Designing a small helical binder for an ArsR/SmtB regulator

The surface this binder covers is mostly the side of one helix, where an alanine and an isoleucine form a small greasy patch among arginines and polar side chains. It belongs to a metalloregulator ArsR/SmtB family transcription factor from an unclassified Paracoccus.

The target sequence: MSGSEGIARFSLGALLFGRMSPAGLDIPTAQADPAARSAAIEEAANIFKTLGHEGRLLILCHLAQGERSVGELEGMLDARQSAVSQQLARLRIEGLVTARRDGKTIYYSLRDPRIGELLMCYARIFGNSQDRPA

The starting minibinder, 86 residues long: GEEYEAERKKILRKFLRLSDRTTDAYEKYKDKPFSKEQLAEFEEQEKEWEELKELFKEYAPDMFEDALIIFKNAKKNLEELKKQAQ

Folding the sequences together gives this model.
Amino acid sequence: MSGSEGIARFSLGALLFGRMSPAGLDIPTAQADPAARSAAIEEAANIFKTLGHEGRLLILCHLAQGERSVGELEGMLDARQSAVSQQLARLRIEGLVTARRDGKTIYYSLRDPRIGELLMCYARIFGNSQDRPA
Amino acid sequence: GEEYEAERKKILRKFLRLSDRTTDAYEKYKDKPFSKEQLAEFEEQEKEWEELKELFKEYAPDMFEDALIIFKNAKKNLEELKKQAQ
Repeated sequence: MSGSEGIARFSLGALLFGRMSPAGLDIPTAQADPAARSAAIEEAANIFKTLGHEGRLLILCHLAQGERSVGELEGMLDARQSAVSQQLARLRIEGLVTARRDGKTIYYSLRDPRIGELLMCYARIFGNSQDRPA
Repeated sequence: GEEYEAERKKILRKFLRLSDRTTDAYEKYKDKPFSKEQLAEFEEQEKEWEELKELFKEYAPDMFEDALIIFKNAKKNLEELKKQAQ
């Protein structure tokens, strides 16, 4: 191993095939079935793509703090109900939020525990840079 | 089972991708000129939406009410684009 180890190349491939992943990320090895590895990477990429949308991220952050109605989210996001409703429908289809009806009002909350864990992990890692009071 | 869950995931991904395609088309061509080929693409998207609606109902009925919100908006947007071509 000494000969080739003199070139320590860091790449996204090396990150994906790391010998020890951080807690909560299950990355298959380089010898894993290519189809299974591709599916796992695609699932992870879709989650980050969802979180990379400002409106959806903001909705998810509010729902991490508790159940919210569409009207509450409209106020928090300063956005029209139709735009918020479409983002919530999309988030529900992606499996990240769930809805319940109470009379005429629909309440949304986080459904996917992985999203809650990811948001909490982000806050823990970047908490000083976030400077958010309790 | 496993085959049902795989098909459900495939349908959900197709739905989200088609939603993005329709949104992209609307943002790009609303109030702008477009070709006959692009009009045919909008008509193909309408066919894809109708087909996907039935598949969604079969494989993800628990989410169909949410899907209707997106279906209705996509249909409205495609109809506006087609009306623009008249």

All structures and binding outcomes here come from a model, and none has been measured.

At the start, binder residues F15, L16, F56 and M63 surround target I93, while I69, I70 and N73 on the binder's third helix cover target Q86, A89 and R90. Salt bridges join binder D20 to target K49 and R90, binder D66 to target R92, and binder R13 and R17 to target E42. Every mutation is in the binder, and each mutant is compared with its parent, the best design so far. Only an improvement replaces the parent.

The first mutant changes M to Q at position 63, a loop residue resting on target I93, and K to E at position 76, which has no steady contact. Predicted binding is about the same. Q63 still rests on I93 and adds hydrogen bonds to the target backbone at R92 and I93, with no evident net benefit.

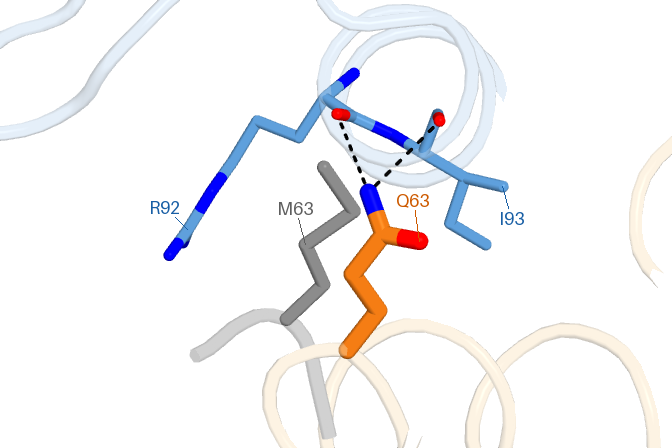
M to Q at position 63 beside target R92 and I93, with the old side chain gray, the new one orange and target residues blue. Only one of the repeated predictions is pictured each time, with dashes for its possible hydrogen bonds; the description keeps to bonds found in a majority of the models.

Next come D to E at position 20, the partner of target K49 and R90, and I to S at position 70, which lies against target A89 and R90. The predicted loss is large, and the model cannot place the binder reliably. A longer acid, lost hydrophobic bulk or both could be responsible.

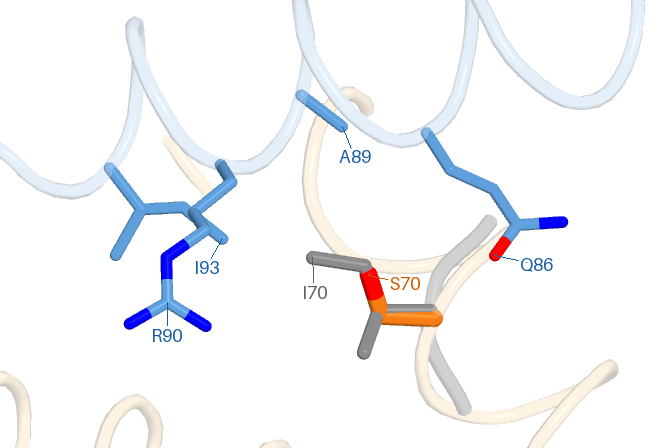
I to S at position 70, overlaid on the parent's pose, with target Q86, A89, R90 and I93.

L to I at position 16 alters a residue touching target R90, I93 and E94, and A to N at position 67 alters one that grazes I93. This mutant is predicted to bind worse. I16 keeps those neighbors, but the binder shifts, and its D20 loses target K49. Branching nearer the backbone at 16, or a larger polar group at 67, may disturb the fit.

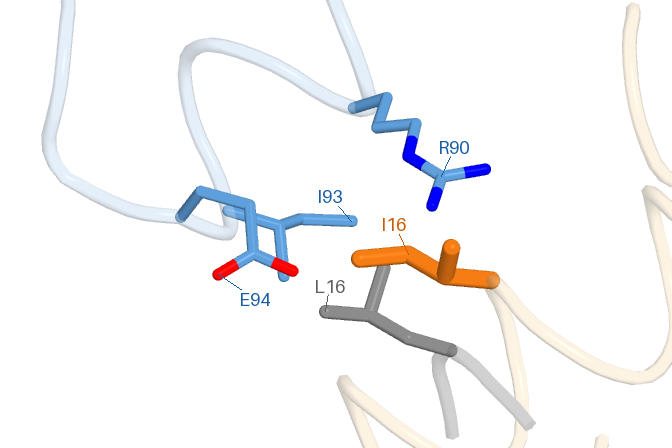
L to I at position 16, with target R90, I93 and E94.

Binder D62 makes a backbone hydrogen bond with target R92, and binder I69 sits against target Q86 and A89. Changing D to E at position 62 and I to K at position 69 leaves the prediction roughly level. The hydrogen bond goes and K69 only brushes the target, suggesting that neither original contact is essential.

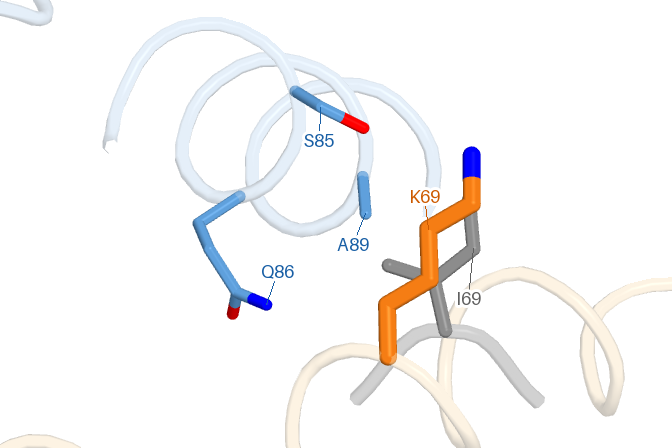
I to K at position 69, with target S85, Q86 and A89.

S to E at position 19, which hardly reaches target R90, is paired with M to Q at position 63, over target I93. The result is a predicted gain, and both mutations enter the parent. E19 forms a salt bridge with target R90, and Q63 again bonds to the target backbone. Q63 brought no gain in its earlier pairing, which hints at the new bridge, though E19 is never tried alone.

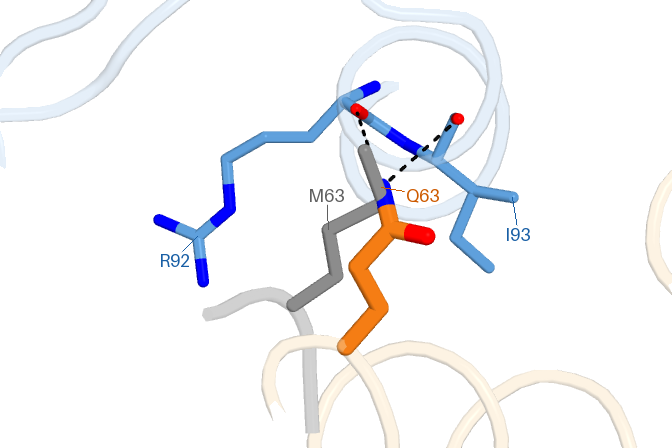
M to Q at position 63, with target R92 and I93.

The next mutant has L to V at position 12, at the edge of target I93, and N to H at position 73, which hydrogen bonds to target Q86. The model sees little difference. V12 stays marginal and H73 keeps the bond, so histidine seems able to fill the same polar role.

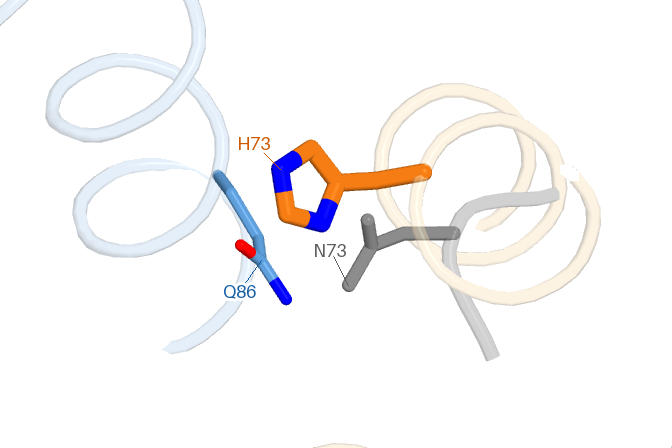
N to H at position 73, with target Q86.

Three mutations cluster around target I93: Q to H at position 63, D to Q at position 66 and A to K at position 67. In the parent, Q63 bonds to the target backbone, D66 pairs with target R92, and A67 skims I93. The mutant is far less likely to bind, by the model, and has no dependable placement. Removing an acid and adding a lysine near an arginine may be unfavorable, but the effects cannot be separated.

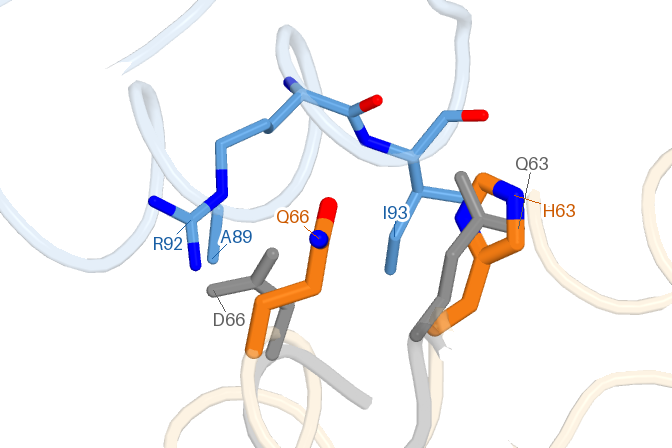
D to Q at position 66 and Q to H at position 63, overlaid on the parent's pose, with target A89, R92 and I93.

On the first helix, L to K at position 12 replaces a faint contact with target I93, and T to D at position 23 replaces a residue with no steady partner. This design is predicted to bind better and becomes the parent. K12 lies along target I93 and hydrogen bonds to its backbone, a job that suits a long chain with an amine tip. D23 finds no partner, though its charge may complement this arginine-rich surface. Either could contribute.

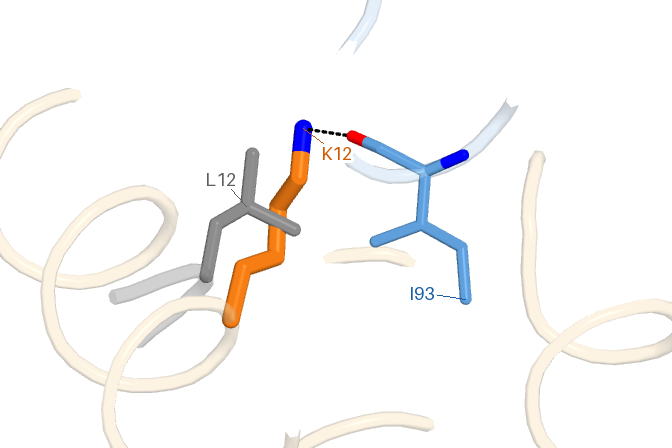
L to K at position 12, with target I93.

A to L at position 74 enlarges a residue with no lasting contact, while K to E at position 76 reverses a positive charge near target R80. Predicted binding hardly moves. L74 just reaches target Q86 and the like-charge pairing disappears, but contacts gained and lost elsewhere may cancel any benefit.

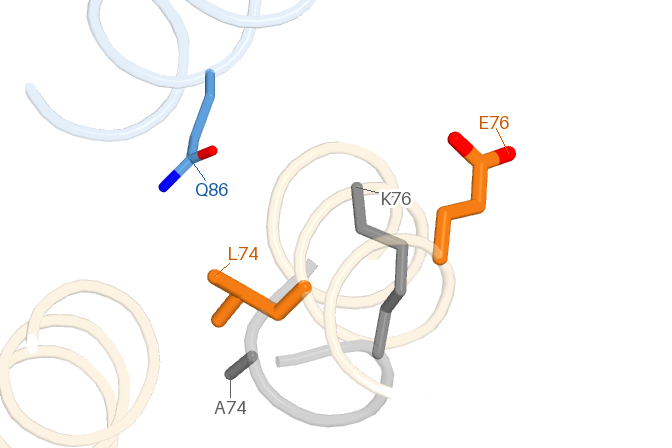
A to L at position 74 and K to E at position 76, with target Q86.

R to K at position 13, D to N at position 66 and N to M at position 73 change the partners of target E42, R92 and Q86, respectively. A predicted loss follows. K13 keeps its salt bridge, but N66 offers R92 a hydrogen bond in place of a charge pair, and M73 touches Q86 without bonding to it. Weaker polar pairing is a plausible cause.

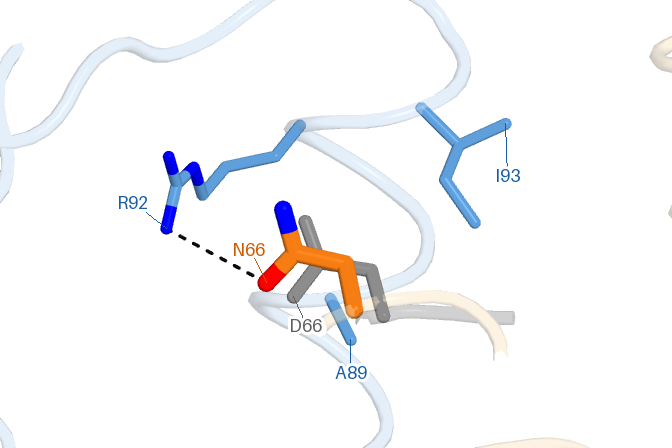
D to N at position 66, with target A89, R92 and I93.

Another mutant combines K to H at position 12, E to S at position 19 and D to E at position 20. The old lysine bonds to target I93, both acids pair with target R90, and D20 also holds target K49. It is predicted to bind much worse. H12 loses the bond, and E20 bridges only to K49. Binder D23 picks up R90, apparently without making up for the lost contacts.

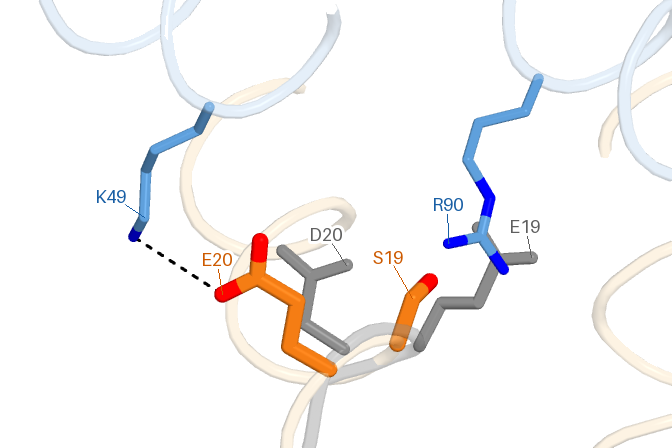
D to E at position 20 and E to S at position 19, with target K49 and R90.

R to D at position 17 reverses a charge paired with target E42, alongside F to I at position 42 of the binder, which has no steady contact. The prediction is essentially unchanged. D17 pairs with target K49 instead, so this position seems to have a partner for either charge.

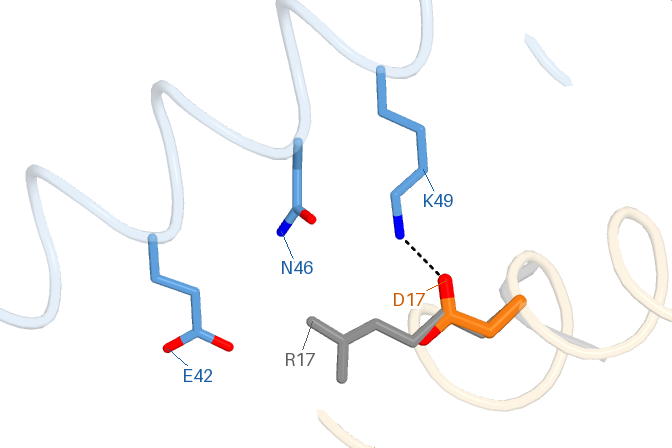
R to D at position 17, with target E42, N46 and K49.

Then come D to Y at position 20, Q to I at position 63 and I to Y at position 70. The old residues meet target K49 and R90, R92 and I93, and A89 and R90, respectively. The predicted loss is severe, with no trustworthy pose to inspect. Tyrosine cannot replace an acid's charge, isoleucine has no side-chain hydrogen bond to offer, and the rings may crowd the interface.

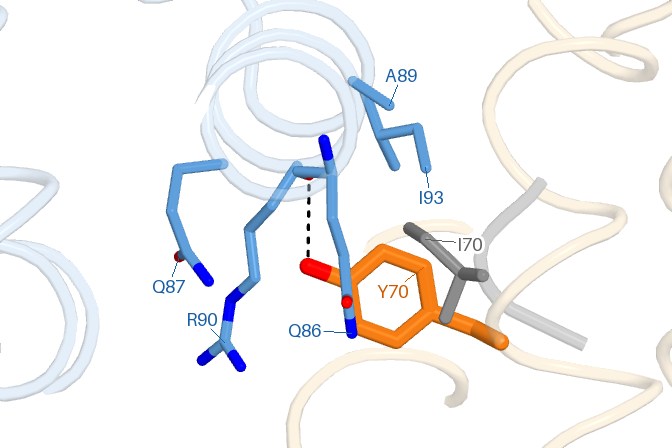
I to Y at position 70, overlaid on the parent's pose, with target Q86, A89, R90 and I93.

R to I at position 17 and D to K at position 20 replace the partners of target E42 and of target K49 and R90, while F to L at position 56 trims a side chain against target I93. By the model, binding becomes much less likely. None of the new residues holds a steady contact. K20 may be repelled by the positive pair that D20 attracted, although the other losses could matter too.

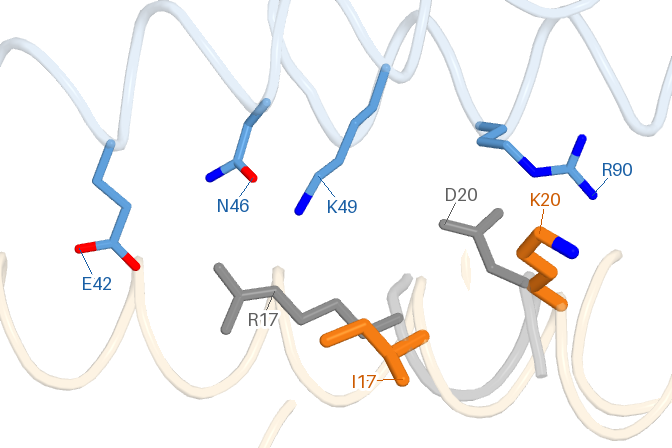
D to K at position 20 and R to I at position 17, with target E42, N46, K49 and R90.

R to D at position 17, a partner of target E42, returns with R to K at position 21 and S to T at position 35, both without stable contacts. There is no clear predicted change. D17 again finds target K49, supporting the idea that one bridge can replace the other.

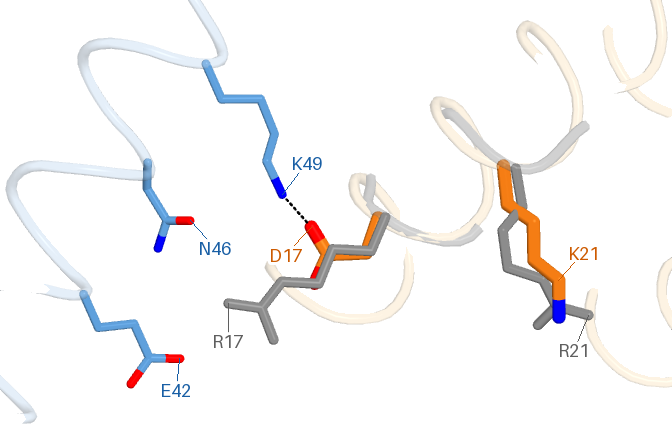
R to D at position 17 and R to K at position 21, with target E42, N46 and K49.

L to F at position 16 enlarges the residue over target R90, I93 and E94. With it come K to E at position 76, near target R80, and Q to K at position 84, which has no steady contact. This is a predicted gain, and all three are carried forward. F16 keeps the same neighbors, binder D23, Q63 and N73 gain hydrogen bonds, and binder K12 and R17 lose their holds. The broad ring may seat the binder better, helped by less repulsion at 76, but no mutation is isolated.

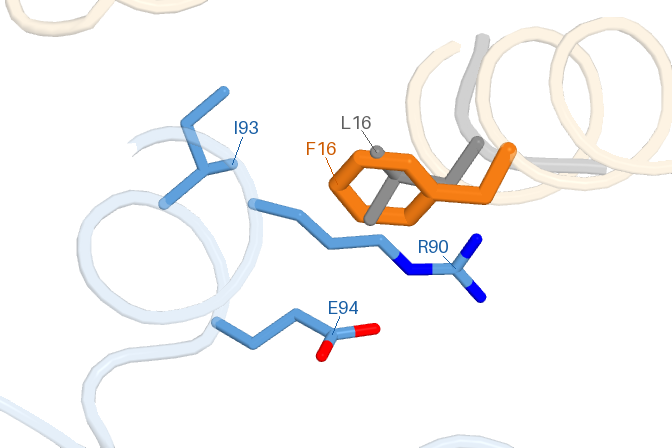
L to F at position 16, with target R90, I93 and E94.

In this parent, D20 pairs with target R90, and I70 nestles against target Q86, A89 and R90. Changing D to E at position 20 and I to K at position 70 gives a large predicted loss. E20 turns to target K49, K70 hydrogen bonds to Q86, and neither holds R90. Losing that grip, or putting a positive charge near the arginine, probably outweighs the new bonds.

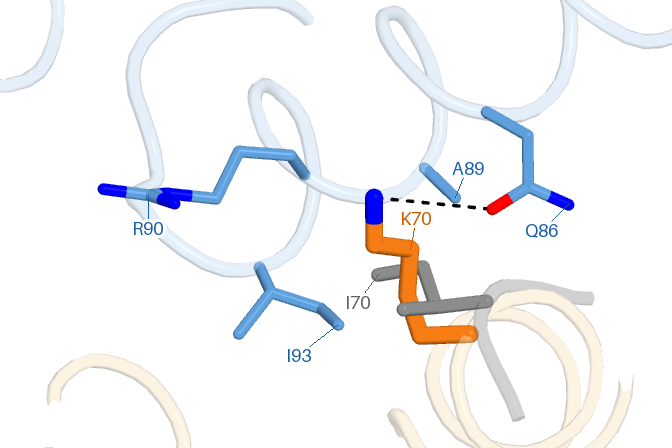
I to K at position 70, with target Q86, A89, R90 and I93.

R to K at position 13, opposite target E42, joins I to L at position 69, on target S85 and A89, and I to F at position 70, on target Q86, A89 and R90. The mutant is predicted to bind far worse. K13 and F70 keep their partners, but L69 moves to Q86 and binder E19 loses its bridge to R90. The reshaped hydrophobic pair may push nearby polar contacts out of line.

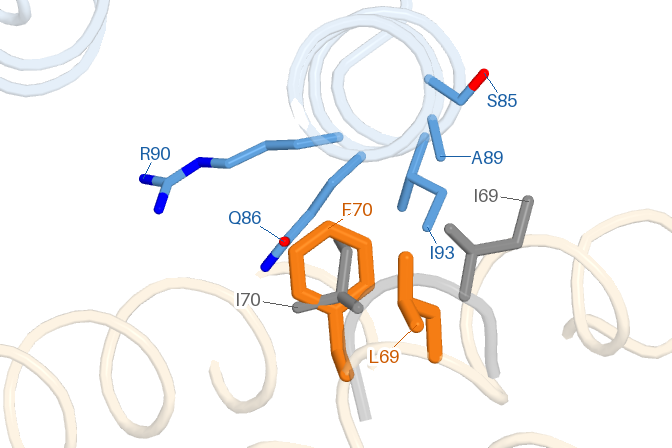
I to F at position 70 and I to L at position 69, with target S85, Q86, A89, R90 and I93.

R to K at position 21 and K to E at position 72 alter residues with no persistent target contact. Predicted binding stays about level. Neither replacement engages the target, which likely explains the tolerance.

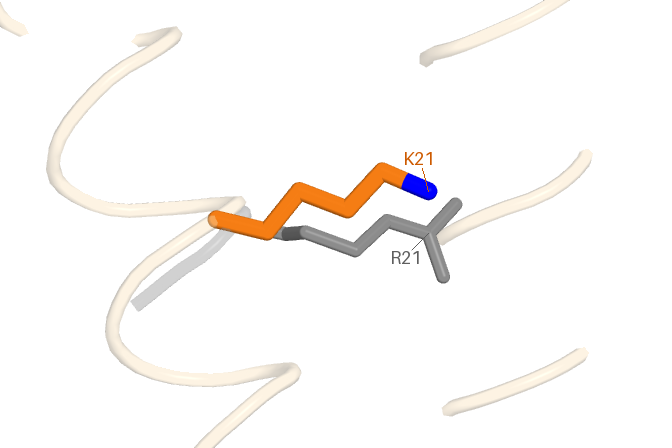
R to K at position 21, with no target residue near enough to draw.

The best design overall is the mutant that introduced F16, and it is predicted to bind far better than the start, with a confidently modelled interface. It carries K12, F16, E19, D23, Q63, E76 and K84.

Its sequence: GEEYEAERKKIKRKFFRLEDRTDDAYEKYKDKPFSKEQLAEFEEQEKEWEELKELFKEYAPDQFEDALIIFKNAKENLEELKKKAQ

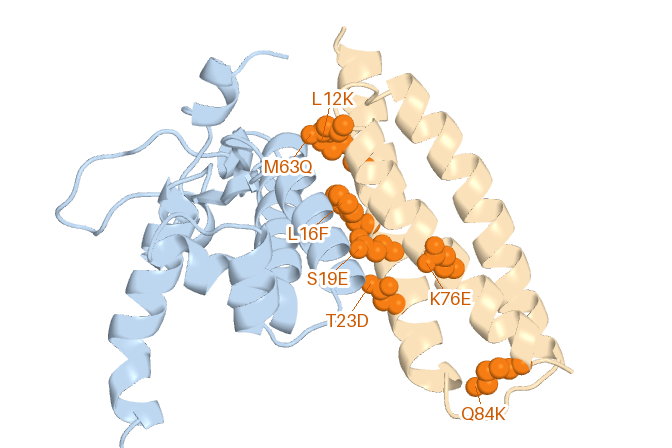
The final complex, with the target pale blue, the binder pale orange and side chains that differ from the start as orange spheres.

The predictions favor a binder that covers target A89 and I93 with hydrophobic side chains and meets the neighboring arginines with acids. In the binder, that means F16, F56 and I70 for packing, E19 and D20 for target R90, and D66 for target R92. Around them, binder D23, Q63 and N73 supply hydrogen bonds, and a positive residue at 13 pairs with target E42. Position 17 accepts either charge.

The predictions argue against disturbing D20, D66 or I70. Every mutant that changes one fares worse, though always with other mutations alongside. They favor keeping the short acid at 20 over even glutamate, keeping the charge at 66, and avoiding small polar, positive or aromatic replacements at 70.